# Reading mutations in a minibinder against YbgC

The target is the acyl-CoA thioester hydrolase YbgC from Planctomycetota.

Target sequence: MLSEHSTELRVRYDECDPMGLVHHSNYLRYMEIARTELFRASGGNYRDLEASGLFVVVVRIECNYRQPAKYDDLLTIHVQIDRVTEAKIEQSYRVERDGLSLLTAKITLAVINSAGRPQRIPDSLR

Starting binder sequence: GRPNLPDPTVILELDSADEPRRQGYKSAPTAEELVDLFRALLERMFPRPGYRLAAEAERRGDTVTIDFTWVPANQ

Structure prediction before any mutation:
Amino acid sequence: MLSEHSTELRVRYDECDPMGLVHHSNYLRYMEIARTELFRASGGNYRDLEASGLFVVVVRIECNYRQPAKYDDLLTIHVQIDRVTEAKIEQSYRVERDGLSLLTAKITLAVINSAGRPQRIPDSLR
Amino acid sequence: GRPNLPDPTVILELDSADEPRRQGYKSAPTAEELVDLFRALLERMFPRPGYRLAAEAERRGDTVTIDFTWVPANQ
Repeated sequence: MLSEHSTELRVRYDECDPMGLVHHSNYLRYMEIARTELFRASGGNYRDLEASGLFVVVVRIECNYRQPAKYDDLLTIHVQIDRVTEAKIEQSYRVERDGLSLLTAKITLAVINSAGRPQRIPDSLR
Repeated sequence: GRPNLPDPTVILELDSADEPRRQGYKSAPTAEELVDLFRALLERMFPRPGYRLAAEAERRGDTVTIDFTWVPANQ
């Protein structure tokens, strides 16, 4: 599993309020895209993981909002795996525009089975 | 579909750069607006039929903490 990844994306109209600023919650979508691409770059596939009965879910989100992203900004989303325990994956995120940090975040993930019961973090996510 | 999900916690630090005077924004979002935004996104990303996210939110200075709980949807 790669320990970090960067993904670029362009802010779209439907991600913004009427003033053209990204809604605070839509950064979760950007961070989800970045961690999905991290797993893909590591040779993983969430579809296969879910077919095996394992689901990655968010348990905790901590965001520090510095400056807003705007419609049509080109963002770089950096994701880093800080720690993998038996039960949790801890990740740090940074959202940048032209090298300027707009947001930092820490996200804690867990894995559950189809019955919703917590599972040990599988080796494919380590 | 996704199965039963744990109860998520969201902690938001809205530093002074988010204030309308400094950024040219309209007013900073209320805790209630942030709850609505995060509930909608979390329910869309992690749907749980027959359940909804109830929220308890608190703002202390620049920090908003939202504790979500999956509860049966009221009919």

The structures and binding effects described here all come from computational prediction, and none has been measured.

## Round 1

The starting binder is the first reference. Its Gly1 has no stable contact with the target, while Phe38, in its second helix, rests against target His24, Ser25 and Leu28. What happens with tryptophan in place of Gly1 and isoleucine in place of Phe38?

The pair is predicted to weaken binding. No reliable bound structure emerges. Isoleucine may cover less of the target than the aromatic ring does, but the two effects cannot be separated.

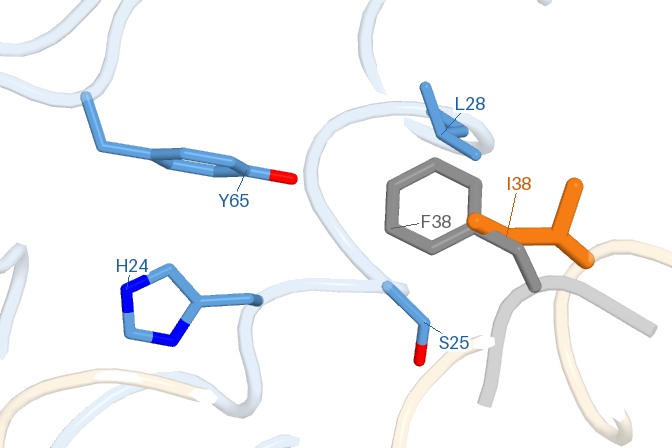
Isoleucine in place of Phe38 near target His24, Ser25 and Leu28, with the old side chain gray, the new one orange and target residues blue. Each close-up shows one of several predicted models, with close polar atoms joined by dashes; some don't hold up in repeat predictions, and the text doesn't count them.

## Round 2

The binder's loop residue Phe46 lies against Val57 and Val58 on a target strand. How does glutamine in place of Phe46 fare?

It is predicted to strengthen binding greatly, and this variant becomes the reference. Glutamine keeps both valine contacts and adds a hydrogen bond to the backbone of target Val58, while binder Met45 gains contact with target Leu28. The amide probably satisfies a backbone group that a phenyl ring can only cover.

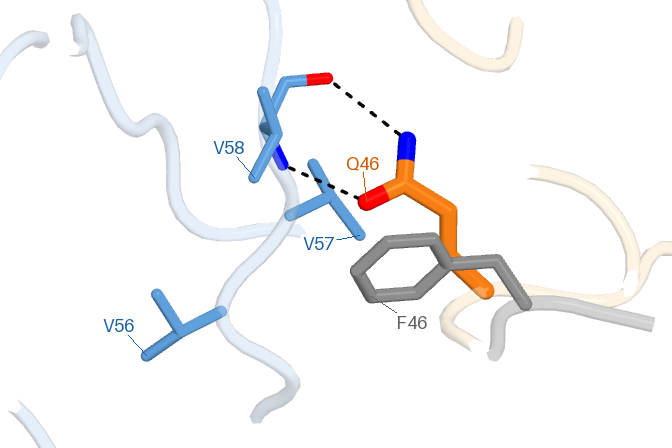
Glutamine in place of Phe46, beside target Val56, Val57 and Val58.

## Round 3

In the reference, the binder's loop residue Asp15 only grazes target Tyr65 and Arg66. What does tyrosine in place of Asp15 do?

Predicted binding stays about the same, so the reference stands. The tyrosine merely brushes target Tyr65, which suggests that neither side chain is engaged enough to matter much.

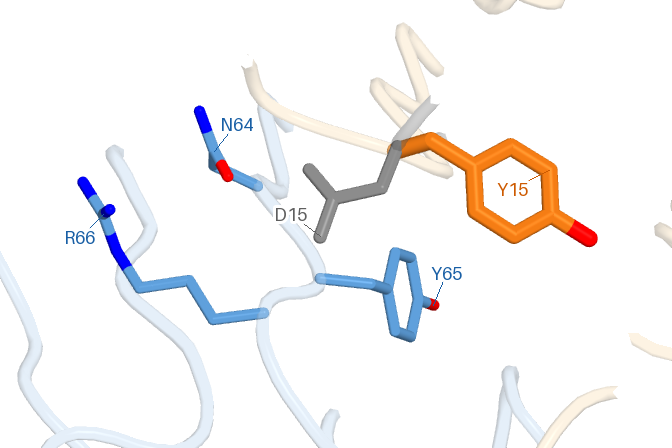
Tyrosine in place of Asp15, near target Asn64, Tyr65 and Arg66.

## Round 4

Glu13, on the binder's first strand, makes backbone hydrogen bonds with target Cys63 and Tyr65 and leans on target Asn64. What follows from alanine in place of Glu13?

Binding is predicted to weaken sharply, and the mutation is dropped. The complex cannot be modelled with confidence. Alanine can make the same backbone bonds, so the likely loss is a side chain long enough to lie across target Asn64.

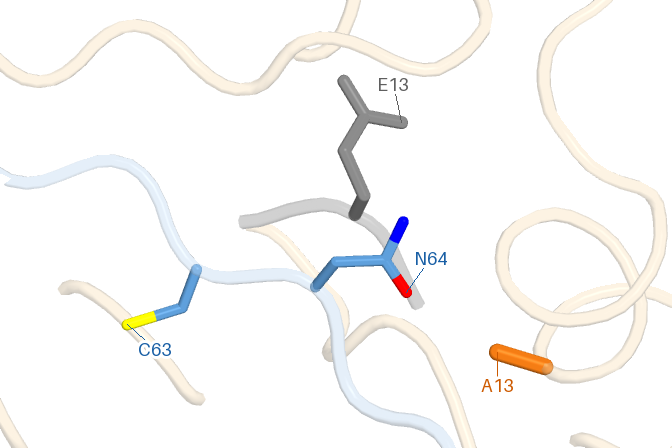
Alanine in place of Glu13, overlaid on the reference pose beside target Cys63 and Asn64.

## Round 5

On the same binder strand, Leu12 contacts target Cys63 and Tyr65. How does valine in place of Leu12 compare?

Valine is predicted to weaken binding, so leucine stays. The shorter side chain keeps target Tyr65 but loses Cys63. Binder Leu34 and Phe38 also lose target His24, and Phe38 loses target Ser25. Leucine's reach may help seat the binder's second helix as well as its strand.

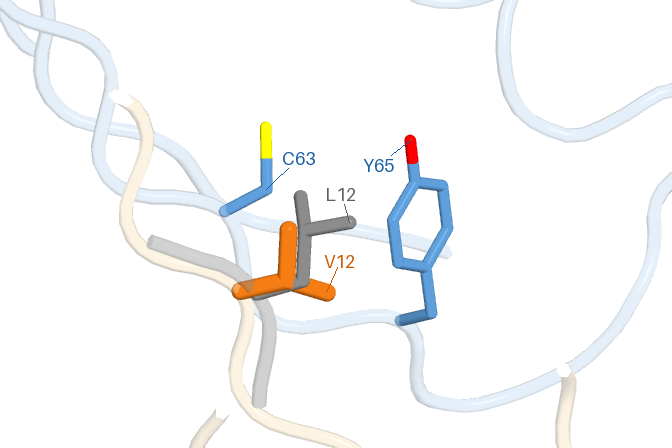
Valine in place of Leu12, with target Cys63 and Tyr65.

## Round 6

Pro20, in the binder's first helix, lightly touches target Pro68, and the binder's loop residue Pro29 sits against target His24. What comes of tryptophan in place of Pro20 with serine in place of Pro29?

Together they are predicted to weaken binding, and neither is kept. Tryptophan reaches target His24, Tyr65 and Pro68, whereas serine holds no lasting contact. Losing the proline against His24 may outweigh the added packing, though the bulky tryptophan could carry its own cost.

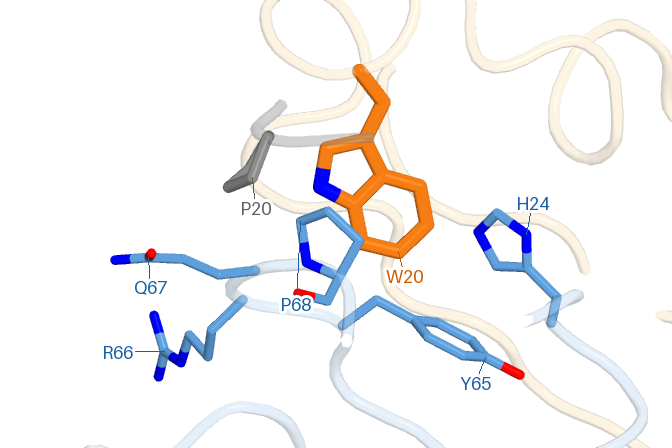
Tryptophan in place of Pro20 near target His24, Tyr65 and Pro68, with the reference binder overlaid on the new pose.

## Round 7

Leu34, in the binder's second helix, also meets target His24. What is the effect of proline in place of Leu34?

This mutation is predicted to weaken binding greatly and is set aside. Proline makes no steady contact with the target. Losing leucine's reach toward His24 is a likely cause, and proline, which lacks a backbone amide hydrogen, may also disturb the helix.

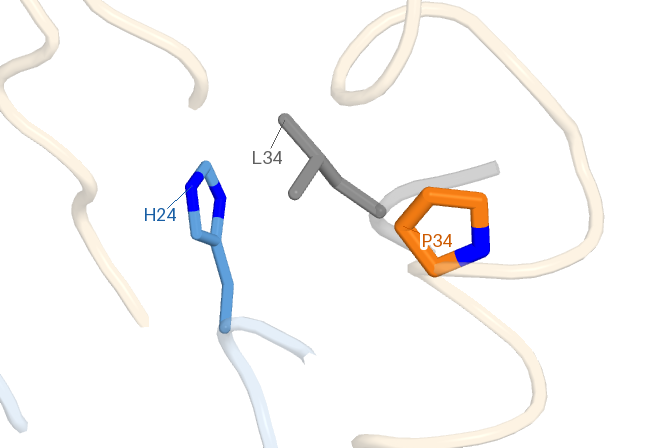
Proline in place of Leu34, near target His24.

## Round 8

Binder Tyr25, in a loop, skims target Leu21, while binder Gln46 contacts target Val57 and Val58 and bonds to the latter's backbone. What about asparagine in place of Tyr25 and leucine in place of Gln46?

The combination is predicted to weaken binding severely, leaving the reference unchanged. There is no dependable pose to inspect. Leucine cannot make glutamine's side-chain hydrogen bond, which plausibly contributes, but removing the tyrosine ring may matter too.

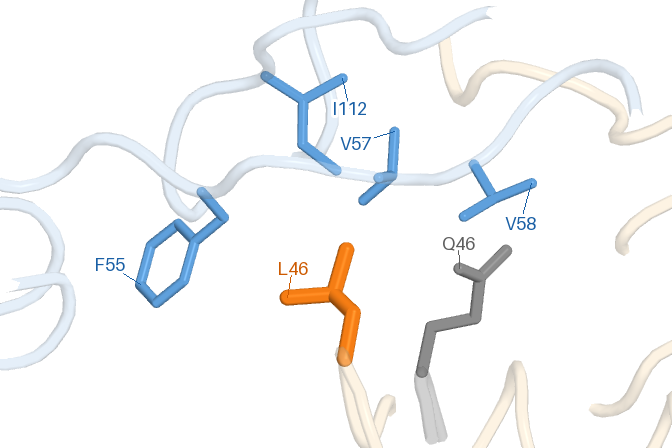
Leucine in place of Gln46, with target Phe55, Val57, Val58 and Ile112.

## Round 9

The binder's loop residue Pro3 has no regular partner on the target, and its Leu34 touches target His24. How does the design respond to lysine in place of Pro3 and valine in place of Leu34?

Predicted binding weakens greatly, and both mutations are discarded. The binder's placement becomes uncertain. Valine is shorter than leucine and less suited to a helix, an explanation consistent with round 7, although the lysine's share is unknown.

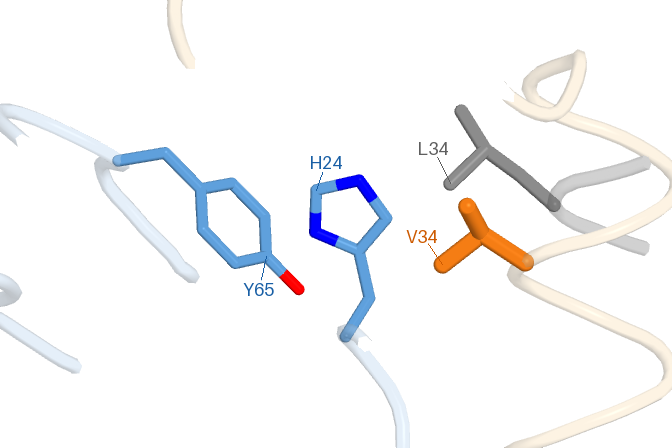
Valine in place of Leu34, near target His24 and Tyr65.

## Round 10

Binder Glu13 pairs with the target backbone at Cys63 and Tyr65 and touches Asn64, while binder Asp15 just reaches target Tyr65 and Arg66. What results from valine in place of Glu13 and phenylalanine in place of Asp15?

They are predicted to weaken binding sharply, so the reference holds. No trustworthy complex is obtained. Since an aromatic residue at position 15 is tolerated in round 3 and alanine at 13 is costly in round 4, suspicion falls on the short valine.

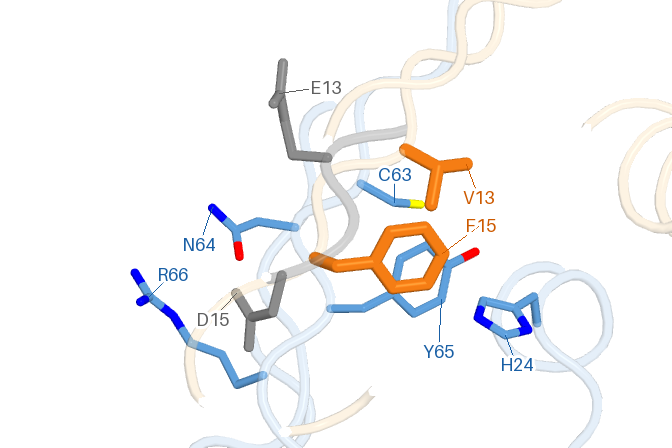
Valine in place of Glu13 and phenylalanine in place of Asp15, overlaid on the reference pose near target Cys63, Asn64, Tyr65 and Arg66.

## Round 11

The binder's strand residue Val10 touches target Ile61, and its Phe38 covers target His24, Ser25 and Leu28. Where do alanine in place of Val10 and glutamine in place of Phe38 lead?

A large weakening of binding is predicted, and neither is carried forward. The bound arrangement is unresolved. Both mutations remove nonpolar surface from the interface, so either could be responsible.

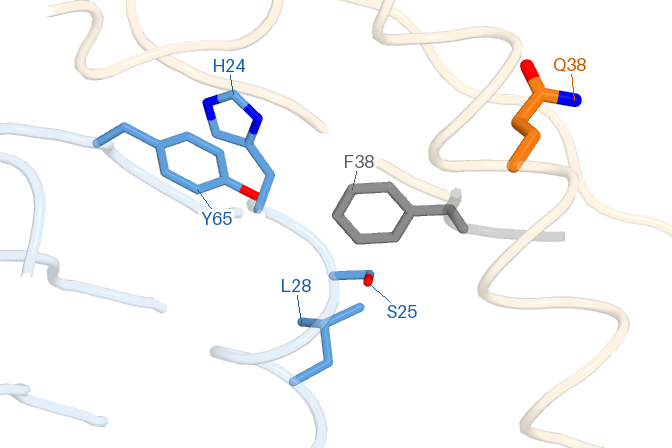
Glutamine in place of Phe38, with target His24, Ser25 and Leu28.

## Round 12

Binder Tyr25 makes only glancing contact with target Leu21. What does tryptophan in place of Tyr25 bring?

It is predicted to weaken binding, and tyrosine remains. The larger ring nevertheless lies against target Leu21, His24 and Pro68, so the contacts do not explain the result.

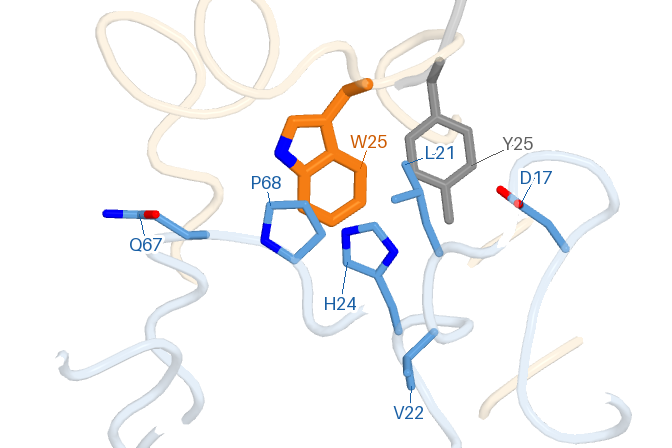
Tryptophan in place of Tyr25, near target Leu21, His24 and Pro68.

## Round 13

The binder's loop residue Leu14 rests on target Tyr65, and Arg21, in its first helix, hydrogen-bonds to the backbone of target Val22. What happens with arginine in place of Leu14 and methionine in place of Arg21?

Binding is predicted to weaken greatly, and the pair is dropped. No pose is reliable enough to read. Putting a charge where leucine meets an aromatic ring may be costly, and methionine cannot keep arginine's hydrogen bond, but this round isolates neither effect.

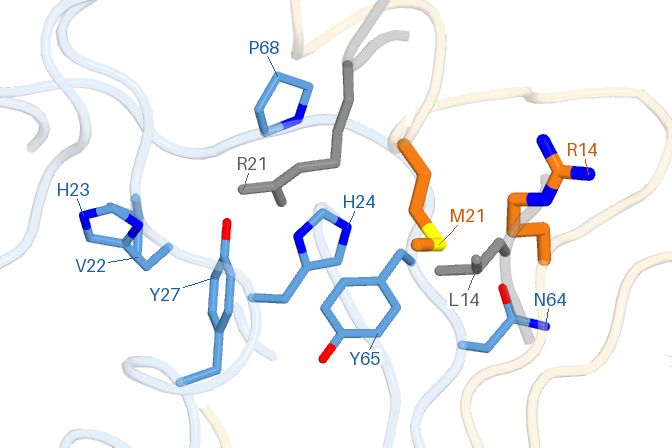
Arginine in place of Leu14 and methionine in place of Arg21, overlaid on the reference pose near target Val22, His24 and Tyr65.

## Round 14

The binder's loop residue Leu5 contacts target Ile112. Its strand residue Ile11 touches target Glu62 and makes backbone hydrogen bonds with target Ile61 and Cys63. How do lysine in place of Leu5 and leucine in place of Ile11 fare?

These mutations are predicted to weaken binding severely and are not kept. The binder cannot be placed with confidence. Lysine may spoil a nonpolar contact, while leucine, which favors strands less than isoleucine does, may loosen the backbone pairing.

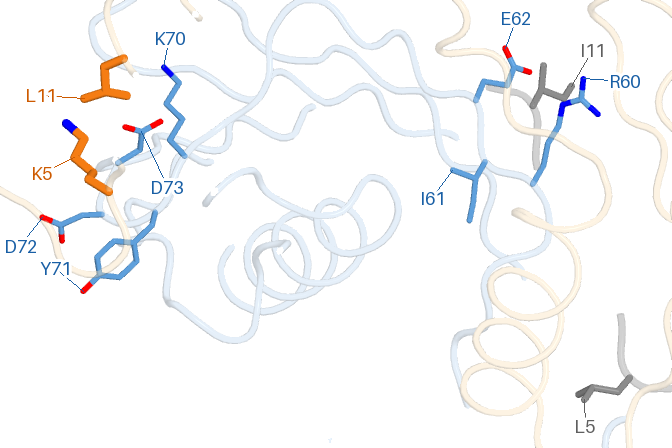
Lysine in place of Leu5 and leucine in place of Ile11, overlaid on the reference pose with target Arg60, Ile61 and Glu62.

## Round 15

Binder Glu13 lies against target Asn64, between its backbone bonds to target Cys63 and Tyr65. What does histidine in place of Glu13 do?

Histidine is predicted to strengthen binding and joins Gln46 in the new reference. It preserves those contacts and also touches and hydrogen-bonds to target Glu62, although binder Val10 loses contact with target Ile61. A ring that can donate a hydrogen bond probably suits this acidic neighbor better than another negative charge does.

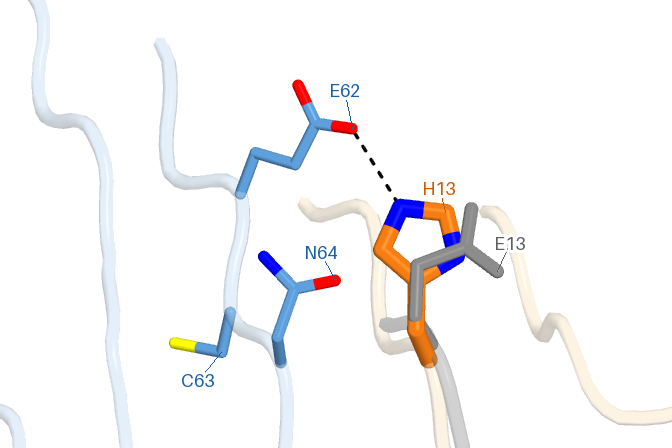
Histidine in place of Glu13, beside target Glu62, Cys63 and Asn64.

## Round 16

In this reference, binder Arg21 forms a salt bridge with target Asp17, touches target Leu21 and hydrogen-bonds to target His24. What follows from alanine in place of Arg21?

Predicted binding is essentially unchanged, and arginine stays. Alanine has no persistent contact, but binder Tyr25 now settles against target Leu21, His24 and Pro68. That packing may compensate, or arginine's polar contacts may offer little advantage over contact with water.

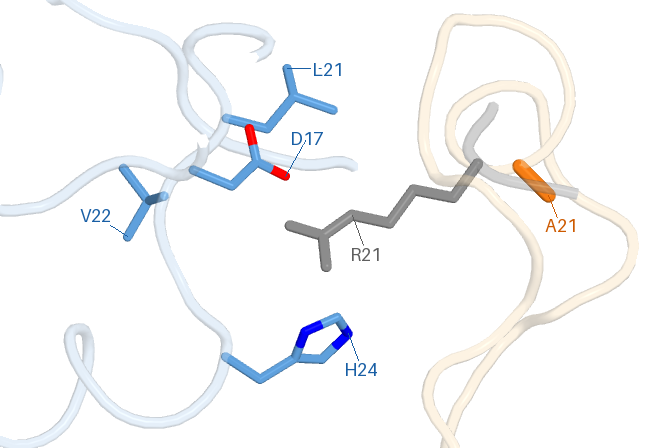
Alanine in place of Arg21, near target Asp17, Leu21 and His24.

## Round 17

Binder Pro20 now rests on target Pro68, and Leu41, in the binder's second helix, meets target Ser25, Leu28 and Arg29. What comes of methionine in place of both Pro20 and Leu41?

The pair is predicted to strengthen binding, and both enter the reference. Met41 lies against target Ser25, Asn26 and Leu28, while Met20 only brushes target His24. Binder Gln23 gains a hydrogen bond to the backbone of target Arg66 and contact with target Pro68, and binder Tyr25 meets target Leu21. Flexible Met41 may fit the target helix better, or replacing proline may let the binder's first helix resettle; neither can be credited alone.

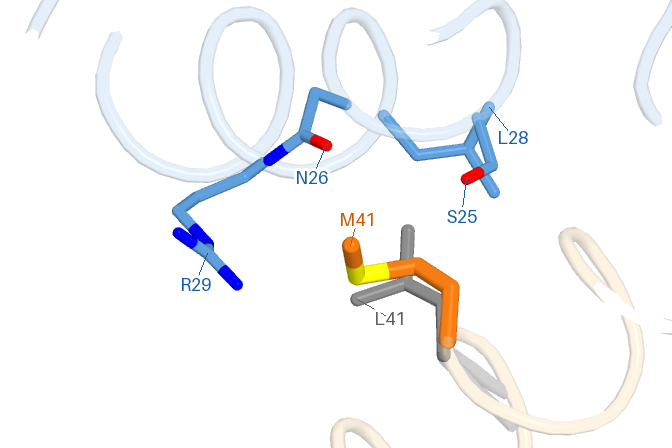
Methionine in place of Leu41, with target Ser25, Asn26, Leu28 and Arg29.

## Round 18

Binder Pro29 still sits against target His24. How does aspartate in place of Pro29 compare?

It is predicted to weaken binding greatly, so proline is retained. Aspartate finds no stable partner, and binder Gln23 loses its bond to target Arg66, though binder Met20 gains contact with target Tyr65. Serine also loses the His24 contact in round 6, suggesting that proline's rigid, nonpolar ring both shapes the loop and supplies packing.

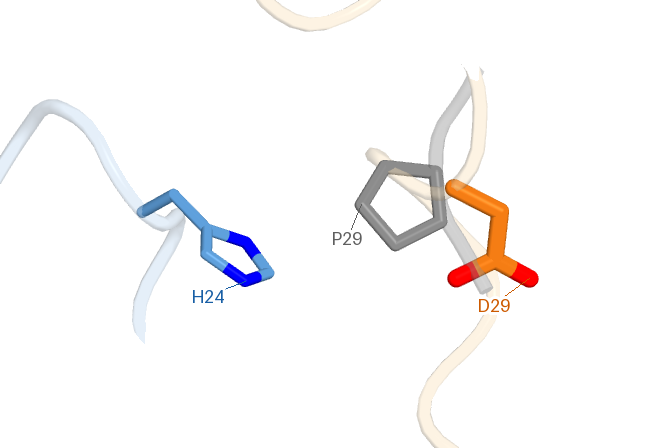
Aspartate in place of Pro29, near target His24.

## Round 19

Binder Met20 has only marginal contact with target His24. What is the effect of valine in place of Met20?

Binding is predicted to weaken, and methionine stays. Valine makes no consistent contact with the target. So small a change in contacts explains little, although valine's branched side chain may sit less comfortably in the binder's first helix.

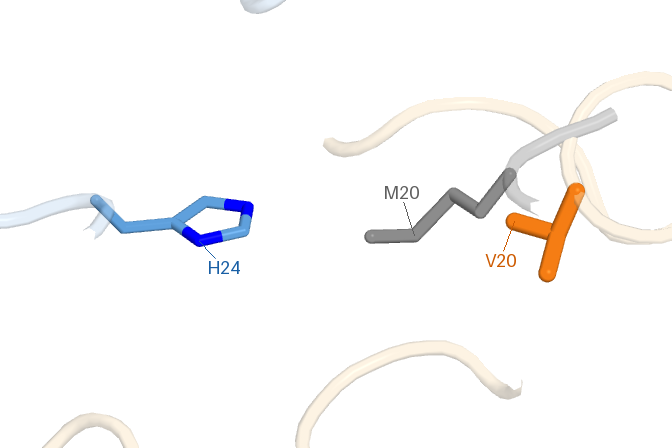
Valine in place of Met20, near target His24.

## The resulting design and what the target favors

The best design is the reference from round 17, predicted to bind far more strongly than the start. It carries histidine in place of Glu13, methionine in place of both Pro20 and Leu41, and glutamine in place of Phe46.

Final binder sequence: GRPNLPDPTVILHLDSADEMRRQGYKSAPTAEELVDLFRAMLERMQPRPGYRLAAEAERRGDTVTIDFTWVPANQ

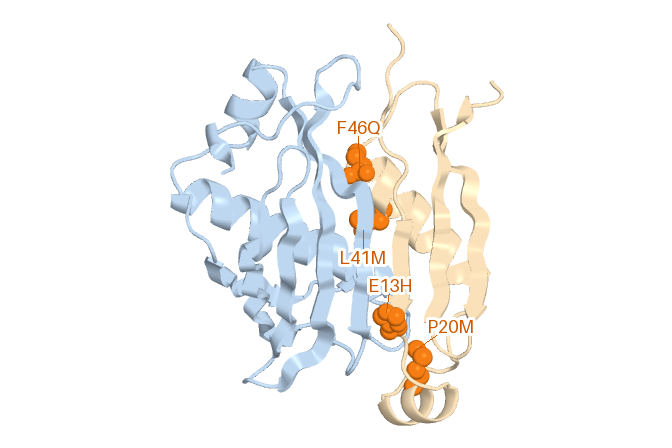
The whole final complex, with the target pale blue, the binder pale orange and side chains that differ from the start as orange spheres.

The predictions favor a binder strand whose residues 9, 11 and 13 pair with the target backbone from Val59 to Tyr65. Along and just beyond that strand, they favor nonpolar Ile11, Leu12 and Leu14, with histidine at 13 reaching target Glu62 and Asn64. At binder position 46, they prefer glutamine, which both packs against the target's valines and bonds to their backbone.

Around target His24, Ser25 and Leu28, the predictions favor nonpolar cover from binder Pro29, Leu34, Phe38 and Met41. Methionine is also preferred to valine at binder position 20. The side-chain preferences at 11, 14, 38 and 41 are less certain, since they rest on paired mutations.

Binder positions 15 and 21 each tolerate a very different side chain. The changes to avoid, by these predictions, are shorter residues at 12 or 13, small polar ones at 29, proline at 34 and tryptophan at 25, where touching more of the target still gives weaker predicted binding.